Designing a minibinder against an excisionase family protein

The target was an excisionase family DNA binding protein from Desulfurobacteriaceae. Its binding site combined a hydrophobic patch on helices, charged residues around that patch, and a loop near the C terminus.

Target sequence: MPKELFNVKVYSVKEIARLLGKSESTIRRYIYDGQLGAIQIGREYLIPESELFAFIKKNQTKPNIWR

Starting binder, 81 residues: SDAEIDERLSRAFAMEVILIEMPLHDARVAGERVSERDLRRLKRRARRAARRVIRRAKSERLRREIRRLLRRIIRLIDAAN

In silico complex, binder last:
Amino acid sequence: MPKELFNVKVYSVKEIARLLGKSESTIRRYIYDGQLGAIQIGREYLIPESELFAFIKKNQTKPNIWR
Amino acid sequence: SDAEIDERLSRAFAMEVILIEMPLHDARVAGERVSERDLRRLKRRARRAARRVIRRAKSERLRREIRRLLRRIIRLIDAAN
């Protein structure tokens, strides 16, 4: 489950990886490449909900989530 | 395995919730209202997705979690008024 930071829902790399069916290293690469926006706090990335939505809109047409 | 089935169902429901949240988020950011008809459609979508998971789930733990998450998303849709 995502957490809230200053009333903004944020996701961890692990949560994003699970949702998109990718490895954590792949998600970190998306962040490094600028494809997925994130806030770095210490050793962790926190991905605001708006950045996840933008990424989904840009990179997905219709995921086959039920198969 | 049962655990793998439940994980795939849980992930599928989480993605459905995100797809419901996106138009609500977009409307809020744009300062636009979502029609009552569209809100009802989003609730039906959420309920349908929850029923699909509950019917297929292998554990009672997952069924309880999905019911809890459904209540949360319905409250979120109601608050969008």

The starting binder used mainly its first helix. Its M15, I18, M22 and H25 covered the patch around target L19, F53 and I56, while its E7, E21 and D26 formed salt bridges with target R18, K9 and K57, respectively. Binder helices 1 and 2 both met W66 in the target's loop. All structures and effects were computed, and none was measured in an experiment. Each design was made from, and compared with, the best one so far, called the reference. Replacements always refer to the binder.

The first design carried S10W/E21R in helix 1, and the modelled interaction got stronger. E21 had paired with target K9 but also lay near the like charge of target E49, whereas arginine formed a salt bridge with E49. At position 10, a hydrogen bond to target R18 gave way to tryptophan packing against that residue. Either the relief of repulsion or the broader packing surface could have helped. This design became the reference.

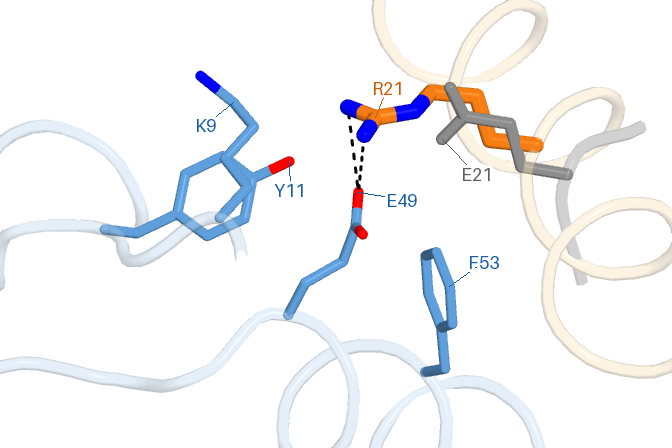
E21R is shown with the old side chain in gray, the new one in orange, and target K9, Y11, E49 and F53 in blue. Here and below, any dashes link polar atoms that lie close in one sampled model; the text goes by what most predictions agree on, which may be fewer bonds.

R52K, in helix 2, left the modelled interaction about the same. Lysine lay against target W66 as arginine had, probably because both offer a long, positively charged side chain to the aromatic ring. The reference kept R52.

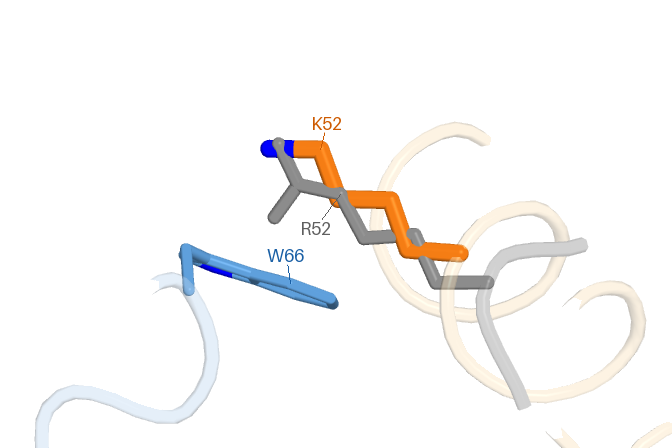
R52K is shown beside target W66.

With E7Y in helix 1, the modelled interaction became weaker. Tyrosine still rested against target R18 and made a hydrogen bond to its backbone, but the glutamate's salt bridge was gone. A neutral contact apparently could not make up for the charge pair, and E7 stayed.

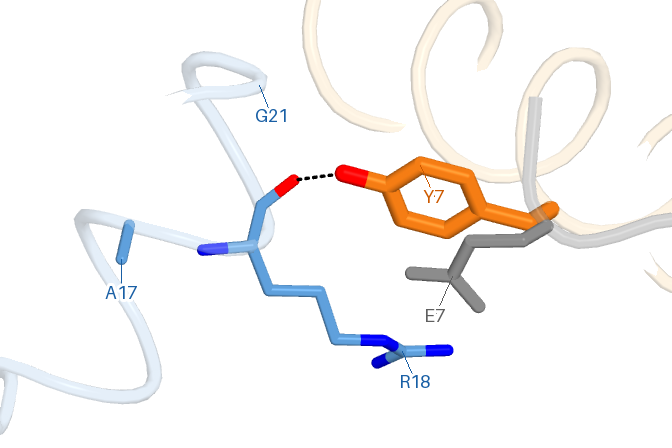
E7Y is shown with target A17, R18 and G21.

The pair R28D/A49G made no appreciable difference to the modelled interaction. R28 in helix 1 had only grazed target N7, as had A49 in helix 2 with target W66, and neither new residue held a contact. The binder shifted, bringing its V34 and D38 against W66 in place of its R52, so gains and losses may have cancelled. Neither replacement was kept.

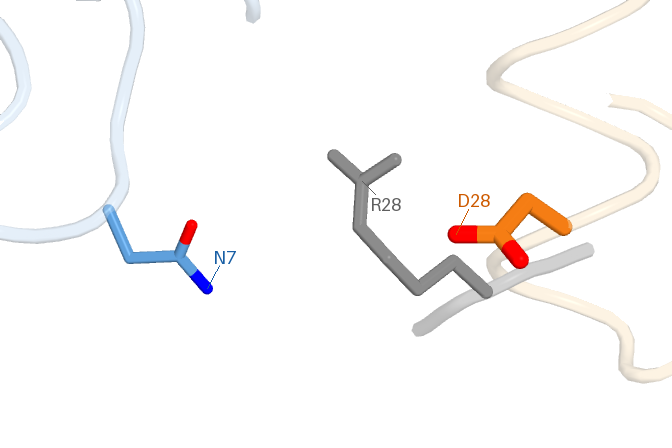
R28D is shown near target N7.

After A14S in helix 1, the modelled interaction was essentially unchanged. Alanine and serine both just brushed target L19, so the added hydroxyl seemed to have little to gain or disturb. The reference stood.

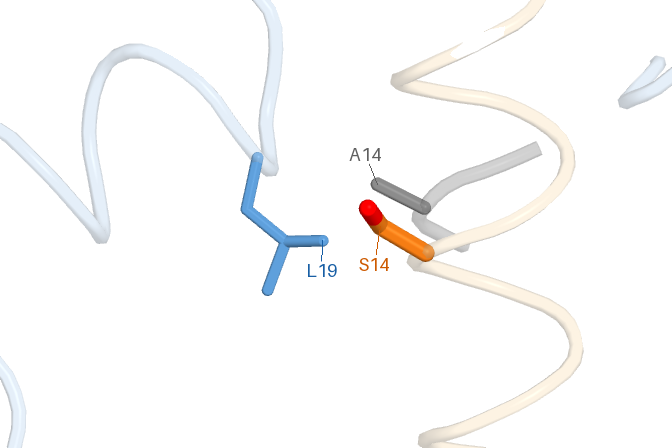
A14S is shown near target L19.

R21N/M22E made the modelled interaction far weaker, and the binder could no longer be placed reliably on the target. In the reference, R21 had paired with target E49 and M22 had lain against target F53 and K57. Asparagine lacks the charge for that pairing, and glutamate is costly to bury beside a phenyl ring. Either could have contributed, and both were dropped.

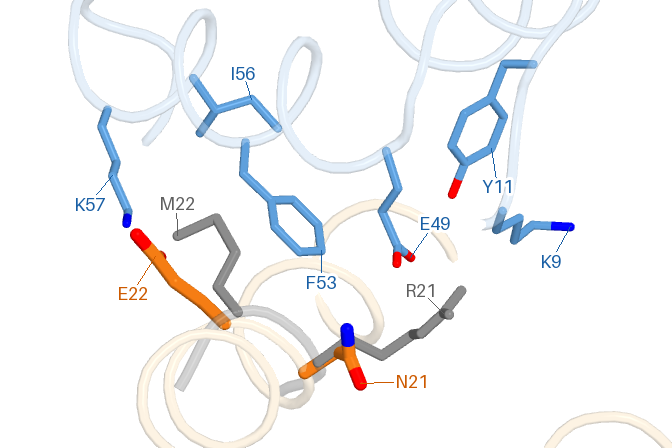
R21N/M22E is laid onto the earlier design's pose, with target K9, Y11, E49, F53, I56 and K57.

E7T weakened the modelled interaction. The short, neutral threonine made no lasting contact with the target, giving up both the packing and the salt bridge with target R18, and the binder moved. This again suggested that an acid mattered here, and E7 was retained.

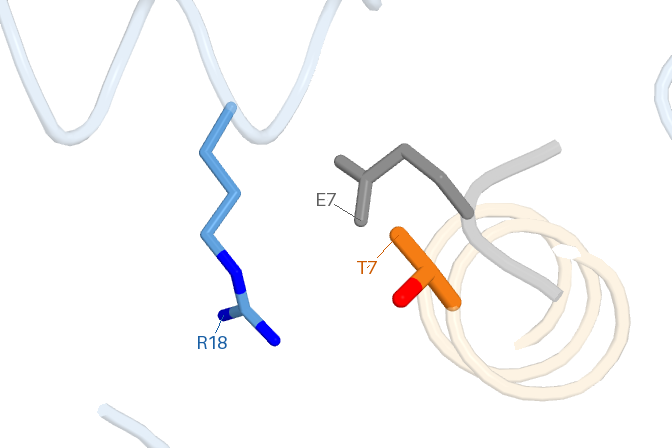
E7T is shown with target R18.

The modelled interaction also got weaker with E7D. Aspartate preserved the salt bridge to target R18 but no longer packed against it, and binder R11 lost its contact with target L19. Charge alone thus seemed insufficient: glutamate's extra methylene probably let it pair with the arginine and lie along it at once. The reference was unchanged.

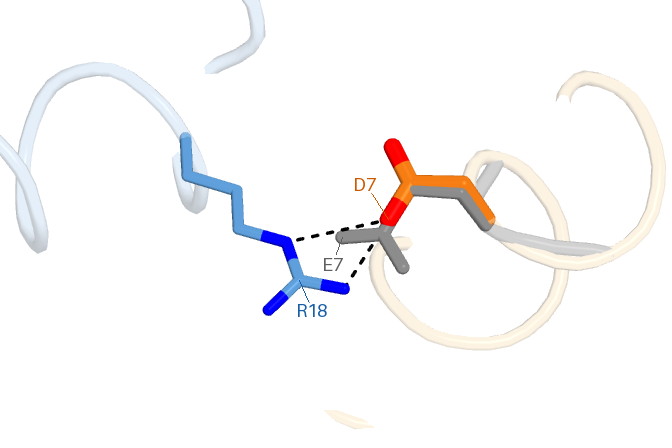
E7D is shown with target R18, the old binder laid onto the new pose.

Combining the replacements E7D/M15E gave a much weaker modelled interaction, with no dependable binding arrangement. In the reference, E7 had paired with target R18 and M15 had rested on target I56. Since E7D alone had cost less, M15E probably added to the damage by bringing a charge to the hydrophobic patch. The pair was discarded.

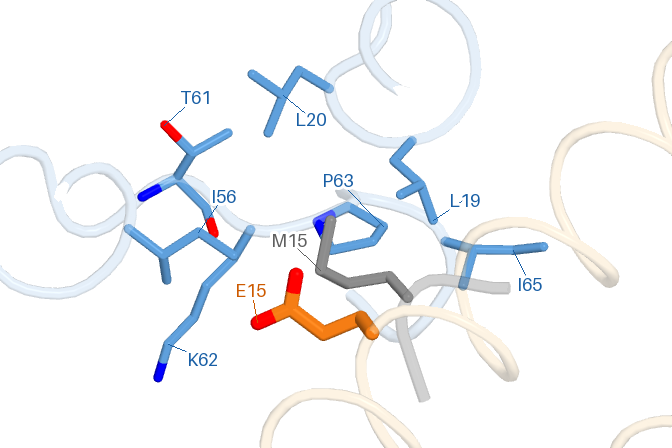
M15E is shown among target residues including L19, L20, I56 and I65.

With E16R in helix 1, the modelled interaction stayed about level. Glutamate had touched target I65 and hydrogen-bonded to target W66, whereas arginine found no stable partner. The binder shifted, its R52 leaving W66 while its A14 reached target L5 and its V17 reached target L5 and F6. The new packing may have offset the losses, but the replacement was not carried forward.

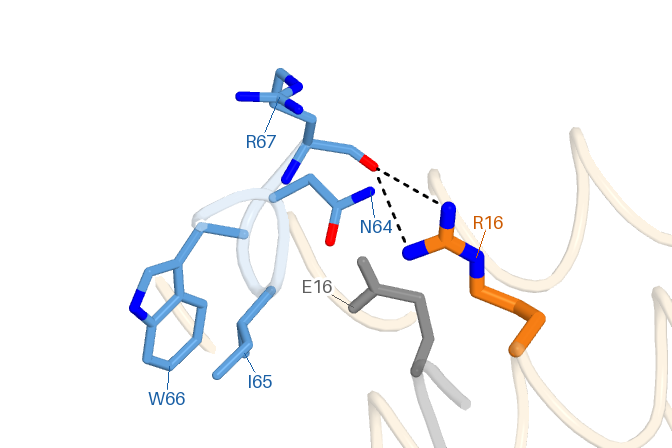
E16R is shown with target N64, I65, W66 and R67.

L69Q, in helix 3, strengthened the modelled interaction. Neither the reference's leucine nor the new glutamine was in consistent contact with the target. Binder M22 gained packing against target I56, but the contacts offered no direct explanation for an effect from position 69. The design became the new reference.

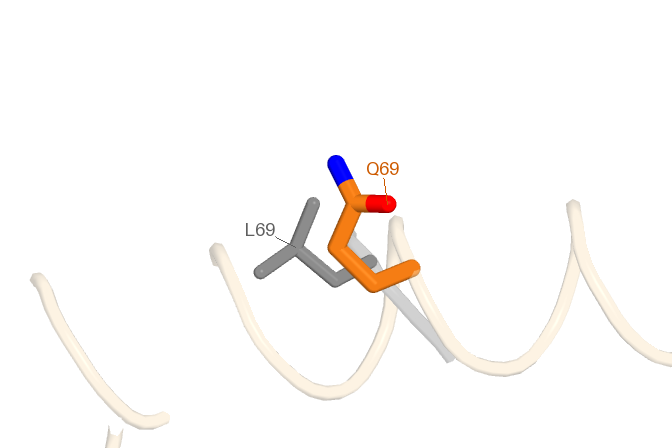
L69Q is shown with no target residue near enough to draw.

A stronger modelled interaction came from I18V in helix 1. Isoleucine had sat against target L19 and F53; valine kept both and also reached target L52. Elsewhere, binder A12 gained contact with target I65 and binder A49 with target W66. Valine is branched and hydrophobic like isoleucine but one carbon smaller, which may have let the helix settle more closely. V18 joined the reference.

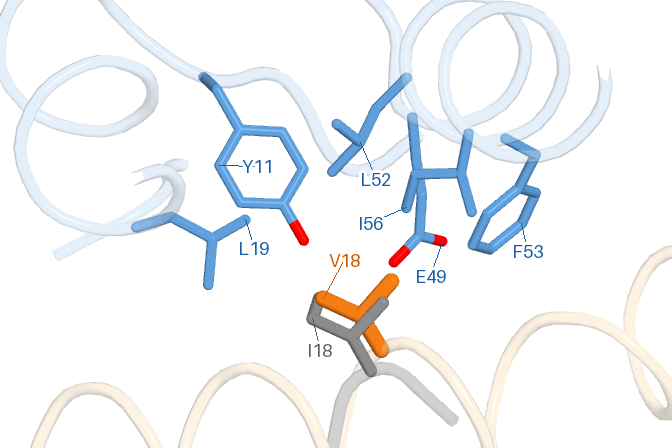
I18V is shown with target Y11, L19, E49, L52, F53 and I56.

With M15L/R52Q, the modelled interaction became far weaker. Leucine still met target L19 and I65, and glutamine still met target W66, although binder R11 lost a hydrogen bond to the backbone of target R18. These contacts hardly explained so large a drop. Branched leucine may have fitted less well than flexible methionine, or the lost charge at 52 may have mattered, but the two were not separated. Both were dropped.

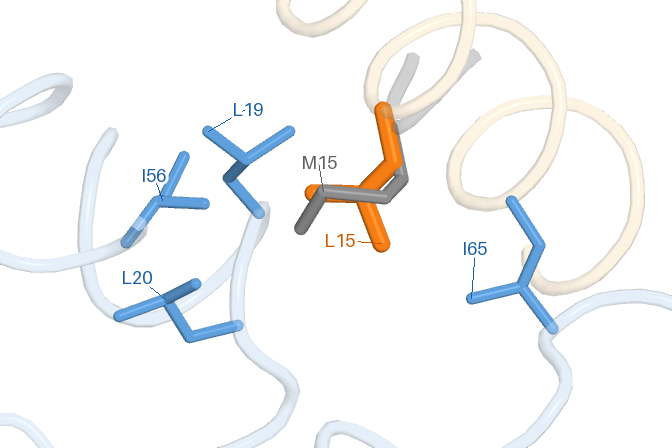
M15L is shown with target L19, L20, I56 and I65.

H25Y/R68E made the modelled interaction stronger. In helix 1, histidine had contacted target F53, and the larger tyrosine ring covered target S50 as well. Position 68, in helix 3, had no persistent target contact before or after. The added aromatic packing was a plausible cause, though an effect of the charge reversal could not be excluded. Both replacements entered the reference.

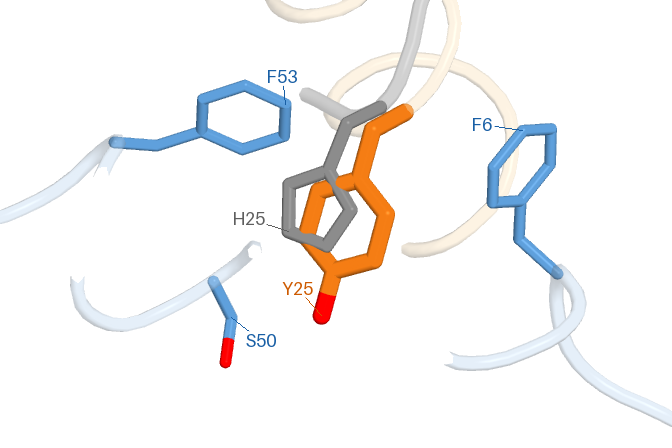
H25Y is shown with target F6, S50 and F53.

The design with L19Y/M22L, both in helix 1, had a weaker modelled interaction. Binder L19 had scarcely reached target I56, whereas tyrosine pressed against target I56 and K62. Leucine at 22 kept methionine's contacts with target F53 and K57. However, binder M15 lost target I65, and binder E16 lost its hydrogen bond and packing with target W66. The local gain may have come at the expense of the hold on the loop, and the pair was not kept.

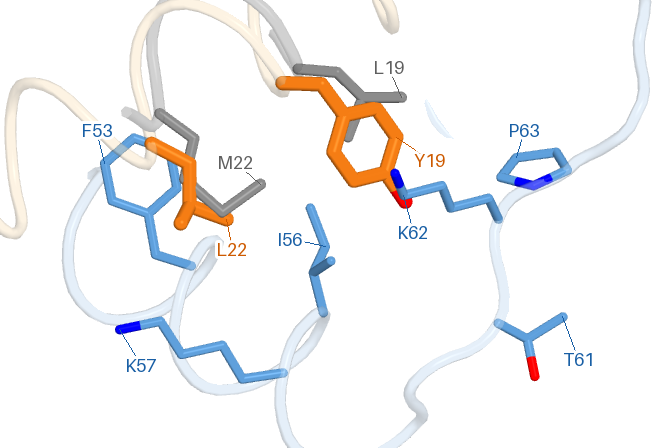
L19Y/M22L is shown with target residues including F53, I56, K57 and K62.

A12D/V34I left the modelled interaction much as it was. Aspartate in helix 1 gave up alanine's packing against target I65 and W66, while isoleucine, in a binder loop, made a glancing contact with W66 that valine had lacked. Binder M15 and E16 also lost contacts with the target's loop, but binder R21 gained packing against target F53, perhaps in compensation. The reference stood.

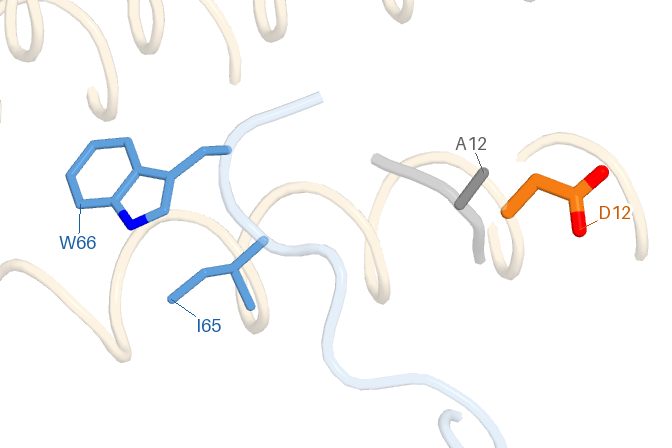
A12D is shown with target I65 and W66.

Following A49K/R52E in helix 2, the modelled interaction was again about unchanged. Both positions lost their packing against target W66, and binder A12, M15 and E16 lost loop contacts too. The contacts did not explain this tolerance, though it suggested that helix 2's hold on W66 contributed little. Neither replacement was adopted.

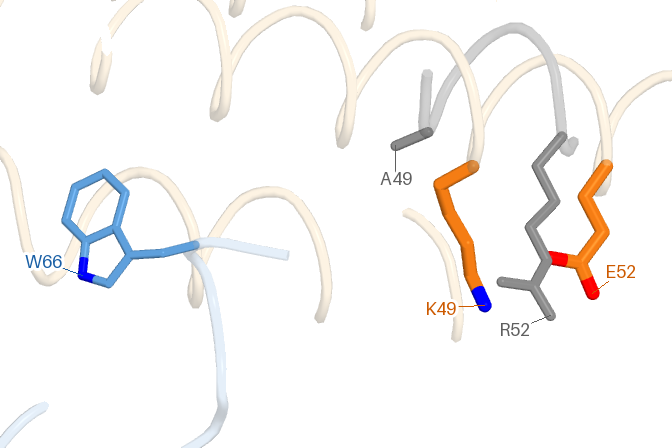
A49K/R52E is shown with target W66.

The best design overall therefore carried S10W/I18V/E21R/H25Y/R68E/L69Q. Its modelled interaction was far stronger than that of the starting binder, and its interface was predicted with confidence.

Final binder: SDAEIDERLWRAFAMEVVLIRMPLYDARVAGERVSERDLRRLKRRARRAARRVIRRAKSERLRREIREQLRRIIRLIDAAN

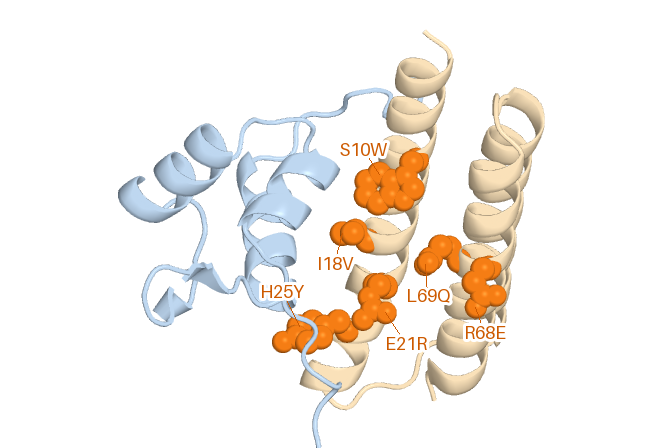
The whole final complex is shown with the target in pale blue, the binder in pale orange, and side chains that differ from the start as orange spheres.

Taken together, the predictions favored a binder helix with a hydrophobic centre and matched charges at its edges. In the centre, they favored a compact valine at 18 against target L19, L52 and F53, flanked by methionine at 15 against target L19 and I65 and methionine at 22 against target F53 and K57. At the edge, glutamate at 7 suited target R18 better than aspartate, threonine or tyrosine did. Tryptophan at 10 on target R18, arginine at 21 opposite target E49, and tyrosine at 25 over target S50 and F53 also belonged to the favored interface, although each arrived with another replacement. Binder R11, on the backbone of target R18, and binder D26, paired with target K57, were never varied. Binder Q69 and E68 were kept without a clear role at the interface.

The predictions argued against shortening or neutralizing the acid at 7. They also disfavored designs with glutamate or leucine in place of the methionine at 15 or 22, with the caution that all of these were double replacements, so their partners, including asparagine at 21, glutamine at 52 and tyrosine at 19, remained suspect too. Binder positions 12, 16, 49 and 52, facing the target's loop at I65 and W66, each tolerated a change of charge in at least one design, but none of those changes made the predicted interaction stronger.